# Single substitutions in a minibinder against a peroxiredoxin

The target is a peroxiredoxin from the Bacteroidota/Chlorobiota group: MTIKTGDMIPEFSLNSFSHSDEVKKYSISDFKGKKNVLLVFFPMAFTGVCSEQNCTISDSLGDFASKDLEVLGISTDGTFVQKEFAKTKGIKYPLLSDFNREVIKKLGLVHDVFAHEQKETAKRAVVLINKEGEITYMEITENPGVQVKFDKLKEAVEALG

The starting design is a helical minibinder of 87 residues: GIEELLRRLSREQQNFIKYLALKLGEEQFDELERKIARNIDDPDAIARFIVEFARLAGPEVVRDVRAMVDMYVEDEEFKRLLERYLQ

Here is the predicted structure of the unmutated complex.
């Protein structure tokens, strides 16, 4: 079942290496009661659309500062690949590795590659979660070449309490 | 290009190729890509080229590849091949 606006975000934990000297574990529950969360799902670290998505959102962090917003990127790339991607593109928020596809499967955000050689990646999506753990906004692009609507995302962030 | 190649590789193999794409110069990566493509059905050759090109990139890259083997490779044959070439 795919998550939708109004759902409580399911619990999950993922590793990150993009912004630390060692692998760090992030749990979605770490932010409940403390921060709003924006999850940025993308299929692959190296495509132009994924670079644009992450760079644009990273450049917008100053605009979100008054909203107590934690931004976390999620892809099925390994942590070492994500570290190099973040360094190369100047991404300022942590990238979390769903290498084993556990979270994208749990959330219904799997983009299938081939019927018999399943090399699943994340759908391109943004998921905005308030301090109570409720999803208040989301956009999923079923075509991975189609970018999320940044103006709509900014409006949704502005609407946070 | 690299997207077409990646579709033909397992997720564990992809992890190394993506990493090396970021660490190798353009000409070295083009050579790696050609070698992998010509040997797409030969996991021994793929493991050998991953390690060979990691060594060309330098000791930091070899160290990262060792850590990646420990963290992300569950396929027993692929793991043994990578470890053999890393010795």
């Amino acid at each position: 079942m795919t998550i939708k606006t109004g759902d409580m975000i399911p619990e999950f934990s993922l590793n990150s290496f993009s912004h630390s000297d060692e692998v760090k574990k992030y749990s979605i529950s770490d932010f409940k009661g403390k921060k709003n969360v924006l999850l940025v799902f993308f299929p692959m670290a190296f495509t132009g659309v994924c670079s644009e998505q992450n760079c644009t959102i990273s450049d917008s962090l100053g605009d979100f500062a008054s909203k107590d917003l934690e931004v976390l990127g999620i892809s099925t790339d390994g942590t070492f690949v994500q570290k190099e991607f973040a360094k190369t593109k100047g991404i300022k928020y942590p990238l979390l590795s769903d290498f084993n596809r556990e979270v994208i499967k749990k959330l219904g955000l799997v983009h299938d590659v081939f019927a018999h050689e399943q090399k699943e990646t994340a759908k391109r999506a943004v998921v905005l979660i308030n301090k109570e753990g409720e999803i208040t906004y989301m956009e999923i692009t079923e075509n991975p070449g189609v970018q999320v609507k940044f103006d709509k995302l900014k409006e949704a962030v502005e609407a946070l309490g | 290009g690299i997207e077409e190649l990646l579709r033909r590789l397992s997720r564990e193999q992809q992890n190394f190729i993506k990493y090396l794409a970021l660490k190798l110069g353009e000409e070295q990566f083009d050579e790696l890509e050609r070698k992998i493509a010509r040997n797409i059905d030969d996991p021994d050759a793929i493991a050998r080229f991953i390690v060979e090109f990691a060594r060309l990139a330098g000791p930091e890259v070899v160290r990262d590849v060792r850590a990646m083997v420990d963290m992300y490779v569950e396929d027993e044959e692929f793991k043994r091949l990578l470890e053999r070439y890393l010795q």

The site on the target combines a helical stretch, including Phe80, Val81 and Glu84, with loops that supply Phe46, Asp77, Phe99 and Arg101. The binder meets it mainly through its second and fifth helices, with its first helix near the target's Phe114. All structures and outcomes here are computed, with each effect judged by comparing predicted interfaces, and none is measured.

## Round 1: Leu22→Phe

With Leu22→Phe, the design is expected to be a much stronger binder. In the second helix, leucine lies against the target's Phe46 and Glu84. Phenylalanine keeps Glu84 and reaches Phe85 and Thr88, while the binder's Ala21 picks up Phe46 and its Arg11 gains a hydrogen bond to the target's Phe99 backbone. The flat ring probably covers this partly aromatic surface more fully. Phe22 is carried forward.

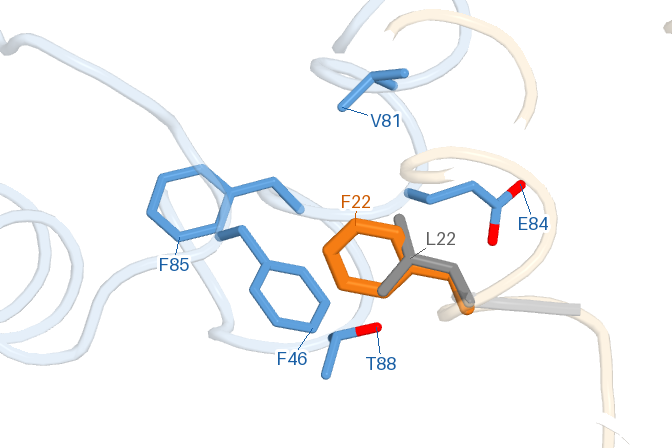
Leu22→Phe, with the old side chain in gray, the new one in orange, and the target's Phe46, Glu84, Phe85 and Thr88 in blue. Here and below, any dashes link polar atoms that lie close in one sampled model; some don't hold up in repeat predictions, and the text doesn't count them.

## Round 2: Lys23→Phe

Lys23→Phe makes predicted affinity fall sharply, and Lys23 stays. The lysine forms a salt bridge with the target's Glu84, although the like-charged Lys87 is nearby. The variant cannot be placed reliably on the target, plausibly because a neutral ring cannot replace that charge pair.

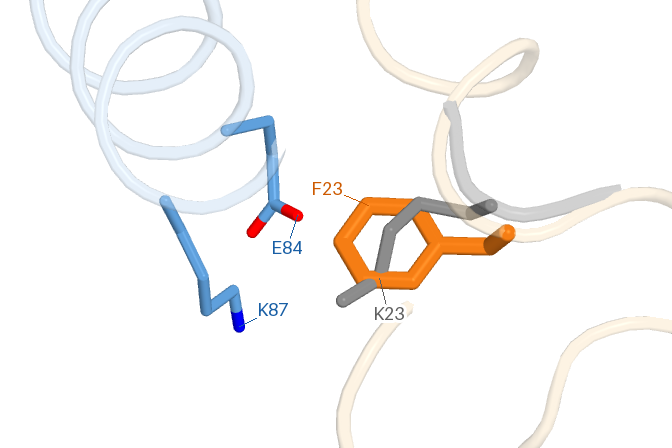
Lys23→Phe laid onto the earlier design's pose, with the target's Glu84 and Lys87.

## Round 3: Phe22→Trp

Phe22→Trp ranks far worse than the best design so far and is dropped. Tryptophan keeps the target's Glu84, Phe85 and Thr88 and adds Phe46. However, the binder's Arg7 leaves the target's Phe114, and its Arg11 loses the bond to the Phe99 backbone. The larger ring may shift the whole binder, suggesting a size limit here.

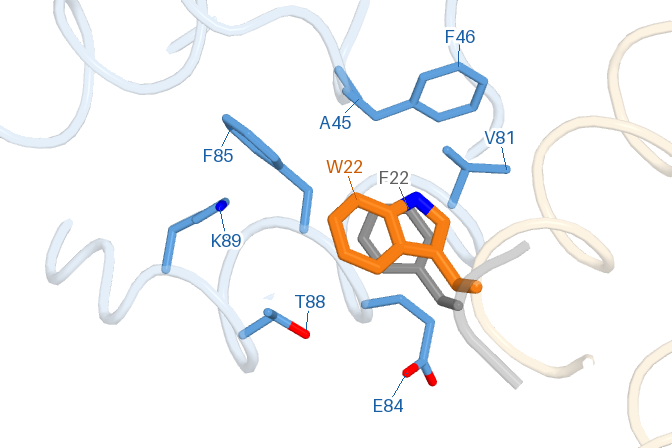
Phe22→Trp among the target's Phe46, Glu84, Phe85 and Thr88.

## Round 4: Asp64→Phe

The predicted effect of Asp64→Phe is strongly negative, so Asp64 remains. This fifth-helix aspartate rests against the target's Phe80. A second ring might seem a natural partner, but the variant's binding pose is uncertain. There may be too little room, as the binder's Tyr19, Ala67, Met68 and Met71 also gather around Phe80.

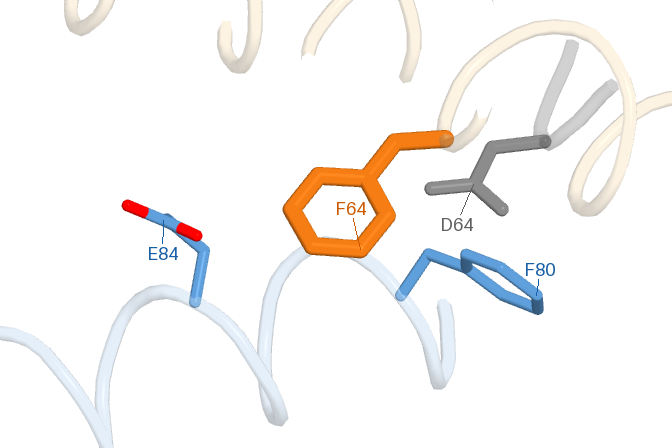
Asp64→Phe beside the target's Phe80 and Glu84.

## Round 5: Lys23→Pro

Lys23→Pro greatly weakens the modelled interaction and is rejected. No dependable pose emerges. Like phenylalanine, proline cannot form the salt bridge with the target's Glu84, which may explain both results. It also lacks a backbone NH and could distort the second helix.

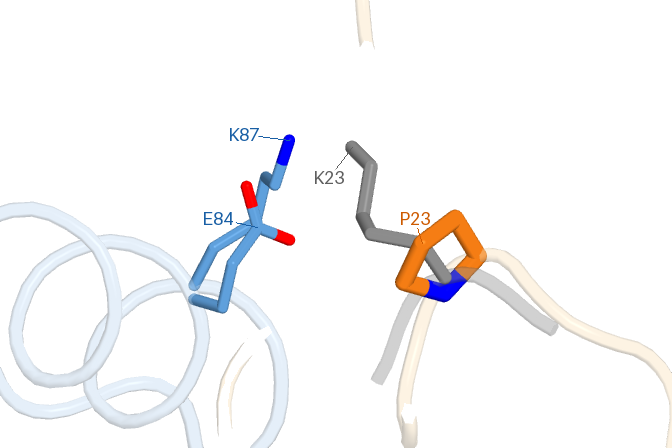
Lys23→Pro superimposed on the earlier design's pose, near the target's Glu84 and Lys87.

## Round 6: Arg11→His

Predicted affinity rises with Arg11→His. In the second helix, arginine bonds to the target's Phe99 backbone but sits against the positive Arg101. Histidine keeps that hydrogen bond, adds another to the Thr76 backbone and contacts both residues. The binder's Arg7 also gains a backbone hydrogen bond to the target's Lys119. A mostly neutral ring probably relieves repulsion while still bonding. His11 joins Phe22 in the best design so far.

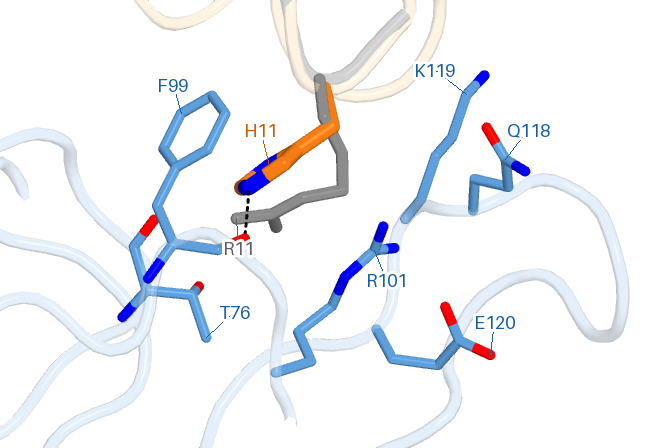
Arg11→His with the target's Thr76, Phe99, Arg101 and Lys119.

## Round 7: Ile2→Phe

Ile2→Phe leaves predicted affinity about the same, and Ile2 is retained. From the first helix, either side chain lies against the target's Phe46. The ring finds no further partner, so the contact appears to gain nothing from aromatic character.

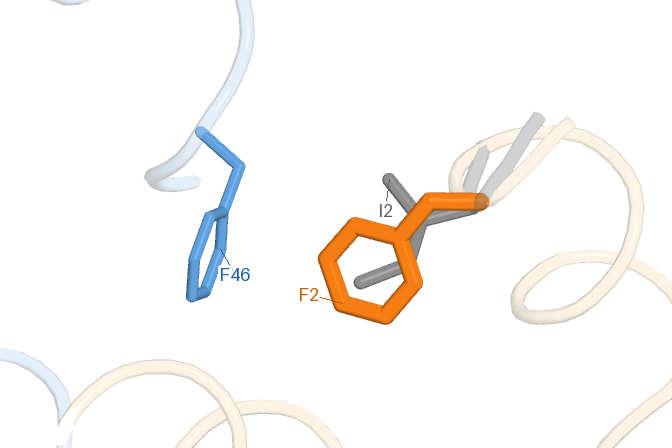
Ile2→Phe next to the target's Phe46.

## Round 8: Arg7→Gly

Arg7→Gly ranks better and is carried forward. Arginine contacts the target's Phe114 and bonds through its backbone to Lys119, whereas glycine only grazes His116, Glu117 and Gln118. The binder's Glu3 and Glu4 now meet the target's His116, and its His11 trades Thr76 for a hydrogen bond to Arg101. The binder's Leu9 loses its backbone bond to Lys119. Removing the long side chain may let the first helix settle more favorably.

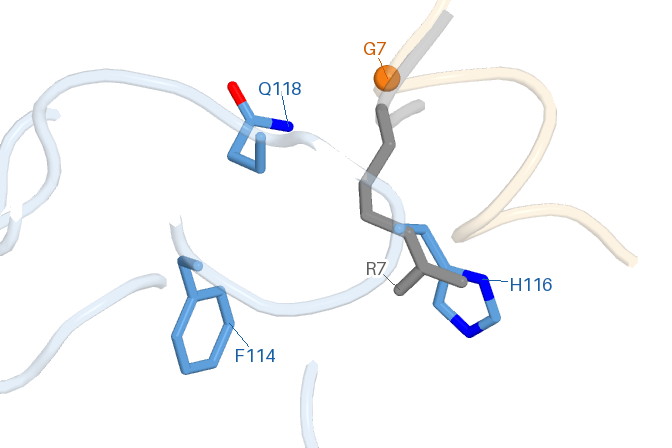
Arg7→Gly near the target's Phe114, His116 and Gln118.

## Round 9: Tyr72→Arg

With Tyr72→Arg, the modelled interaction gets much weaker, and the substitution is discarded. The fifth-helix tyrosine fits against the target's Gly78, Thr79 and Phe99, hydrogen bonding to both the backbone and the side chain of Thr79. Arginine keeps only Phe99. Although it can donate hydrogen bonds, its flexible chain apparently cannot reproduce the geometry of tyrosine's ring and hydroxyl.

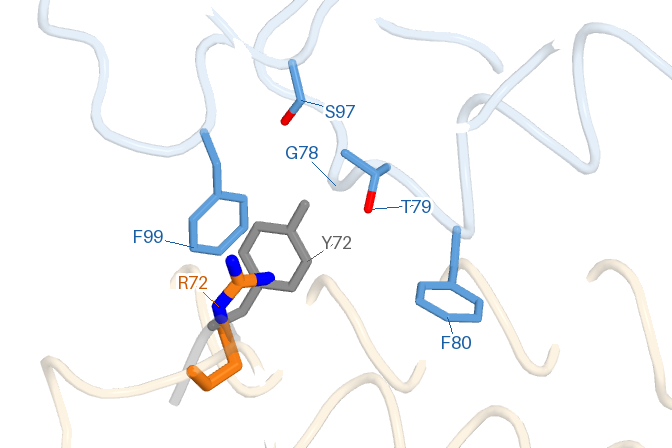
Tyr72→Arg with the target's Gly78, Thr79 and Phe99.

## Round 10: Tyr72→Leu

Tyr72→Leu is expected to give a far weaker binder, so Tyr72 stays. Leucine merely brushes the target's Thr79, Phe80 and Phe99, and its side chain cannot hydrogen bond. Both replacements lose the Thr79 bonds along with close packing, so the two contributions cannot be separated.

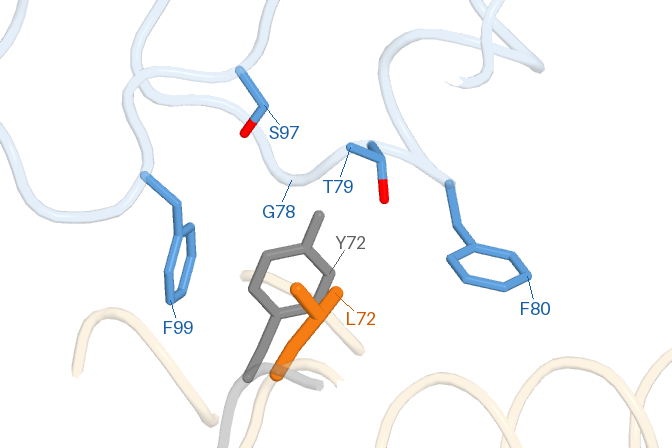
Tyr72→Leu with the target's Thr79, Phe80 and Phe99.

## Round 11: Leu6→Gln

Predicted affinity falls steeply with Leu6→Gln, which is not kept. This first-helix leucine makes only faint contact with the target's Met44 and Gln118. Glutamine does likewise and skims His116, while the binder's Ile2 loses the target's Phe46. Such small changes hardly explain the drop, though a polar group might unsettle the packing of the first helix.

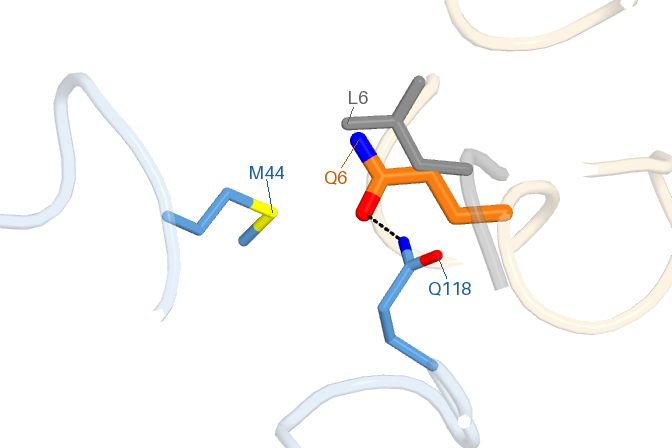
Leu6→Gln near the target's Met44 and Gln118.

## Round 12: Asn15→Ile

Asn15→Ile ranks far worse and is set aside. The second-helix asparagine lies against the target's Phe99, and with isoleucine the binder has no well-defined placement. A nonpolar group could in principle suit that ring, but a side chain branched close to the backbone may fit the space poorly.

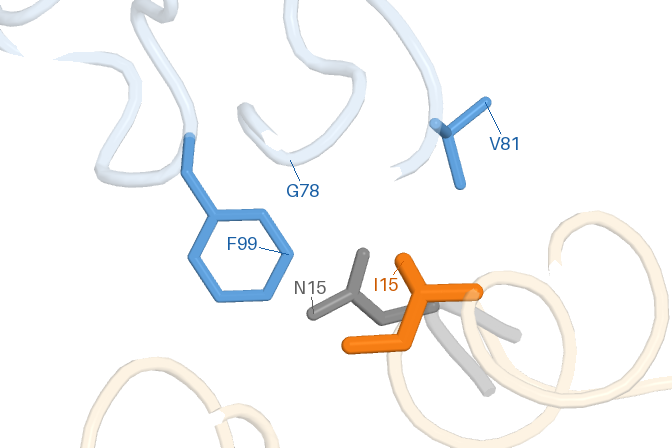
Asn15→Ile beside the target's Gly78, Val81 and Phe99.

## Round 13: Lys18→Arg

Lys18→Arg has a large negative predicted effect, and Lys18 is retained. Lysine, in the second helix, forms a salt bridge with the target's Asp77 and lies along Val81. Arginine keeps the bridge and bonds to the Ala45 backbone, but leaves Val81. The binder's Ile2 and Ala21 also lose the target's Phe46, and its Tyr19 loses Glu84. The broader charged group seems to disturb the surrounding packing.

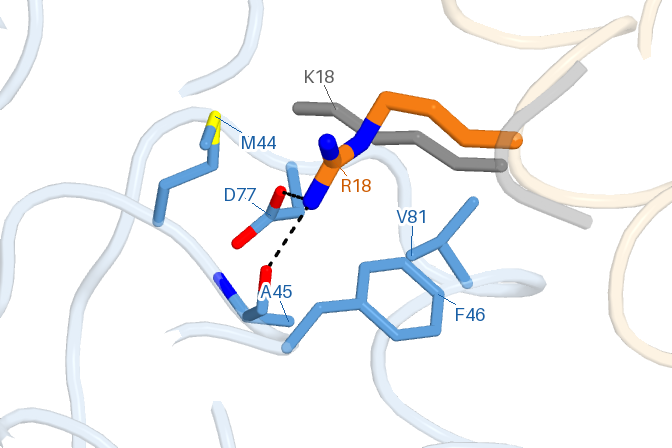
Lys18→Arg among the target's Ala45, Phe46, Asp77 and Val81.

## Round 14: Leu6→Val

The predicted effect of Leu6→Val is roughly neutral, and Leu6 remains. Valine, like leucine, sits at the fringe of the target's Met44 and Gln118. Taken with the glutamine result, this suggests that nonpolar character matters more here than exact size.

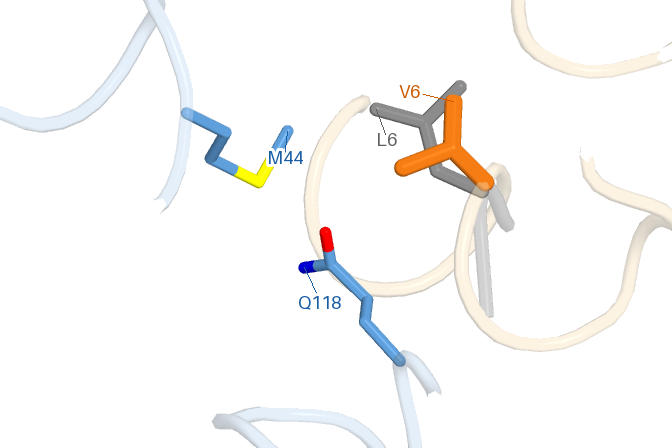
Leu6→Val near the target's Met44 and Gln118.

## Round 15: Met71→Trp

Met71→Trp weakens the modelled interaction and is not adopted. Both side chains reach the target's Val23 and Phe80 from the fifth helix, so the contacts do not account for the loss. Flexible methionine may simply follow this surface better than a rigid double ring.

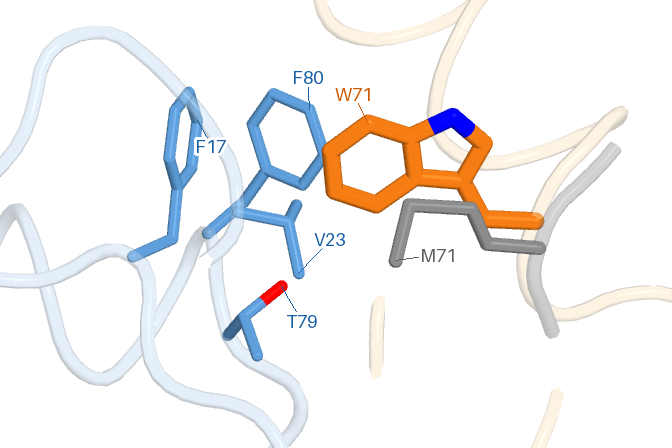
Met71→Trp with the target's Val23 and Phe80.

## Round 16: Ala21→Arg

A much weaker binder is expected from Ala21→Arg, so Ala21 stays. The alanine's methyl group meets the target's Phe46 from the second helix, and the arginine variant yields no trustworthy pose. A long, charged side chain probably cannot be accommodated at this close, nonpolar contact.

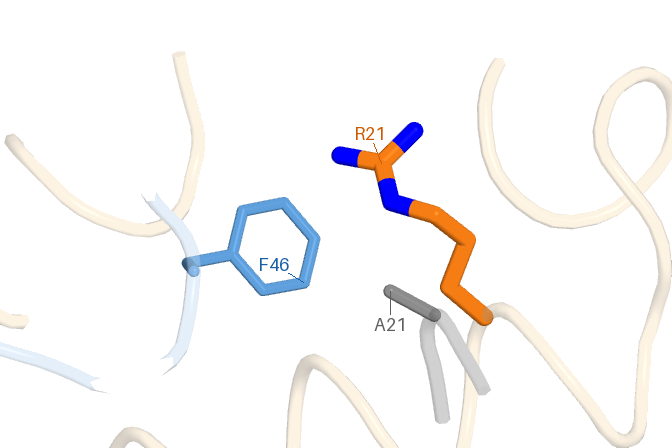
Ala21→Arg overlaid on the earlier design's pose, with the target's Phe46.

## Round 17: Asp64→Tyr

Asp64→Tyr ranks far worse than the best design so far and is rejected. Aspartate contacts the target's Phe80, whereas tyrosine, like phenylalanine, leaves the pose unresolved. Adding a hydroxyl does not rescue the ring, which is consistent with excess bulk, although the lost negative charge could also matter.

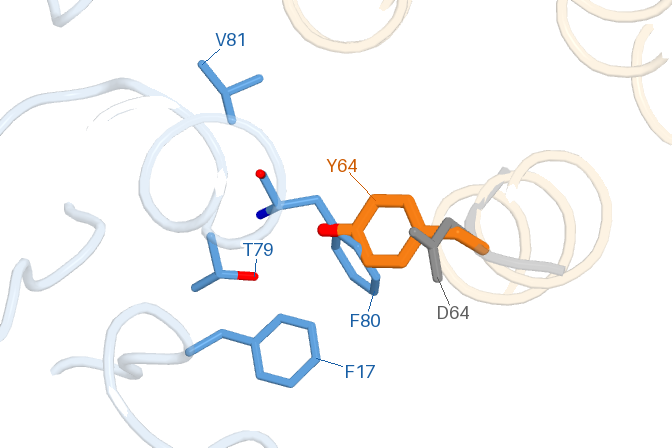
Asp64→Tyr laid onto the earlier design's pose, near the target's Thr79, Phe80 and Val81.

## Round 18: Met68→Phe

With Met68→Phe, predicted affinity drops heavily, and Met68 is kept. This fifth-helix methionine lies against the target's Phe80, and the variant has no reliable docking position. As at binder positions 64 and 71, a rigid ring may crowd an already well-covered surface.

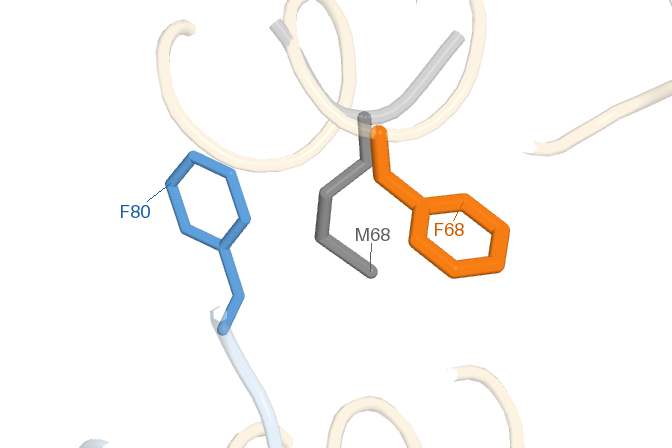
Met68→Phe superimposed on the earlier design's pose, with the target's Phe80.

## The final design

The overall best is the design from round 8, which carries Arg7→Gly, Arg11→His and Leu22→Phe: GIEELLGRLSHEQQNFIKYLAFKLGEEQFDELERKIARNIDDPDAIARFIVEFARLAGPEVVRDVRAMVDMYVEDEEFKRLLERYLQ

It ranks far better than the starting design, and its interface is predicted with confidence.

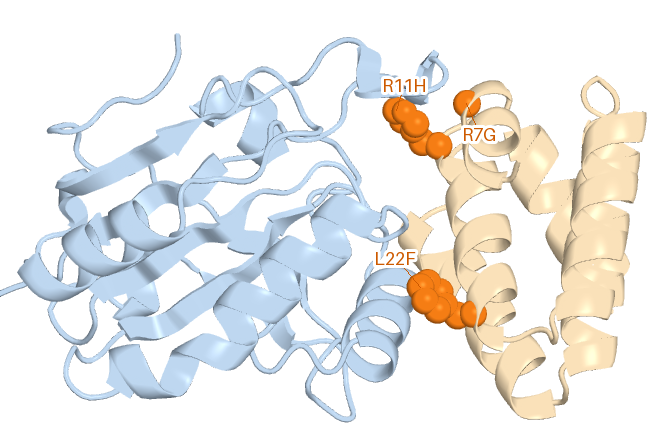
The whole final complex, with the target in pale blue, the binder in pale orange and the side chains that differ from the start as orange spheres.

## What this target wants from a binder

In the binder's second helix, the predictions favor phenylalanine at position 22, which in the final model covers the target's Phe46, Glu84, Phe85 and Thr88. Leucine appears too small and tryptophan too large. They also favor lysines at 18 and 23, paired with the target's Asp77 and Glu84, a small alanine at 21 against Phe46, and asparagine over isoleucine at 15 against Phe99. At 11, histidine is preferred to arginine and ends up bonded to the target's Arg101 and the Lys119 backbone.

In the fifth helix, the predictions favor tyrosine at 72, for its fit and its hydrogen bonds to the target's Thr79. The target's Phe80 is best served by a compact aspartate at 64 and flexible methionines at 68 and 71. In the first helix, glycine outranks arginine at 7, position 6 accepts leucine or valine, and position 2 accepts isoleucine or phenylalanine.

The predictions argue against adding aromatic rings around the target's Phe80, placing a positive charge beside its Arg101, or giving up the salt bridge to its Glu84. On the binder, they also disfavor polar glutamine at 6 and arginine at 18 or 21.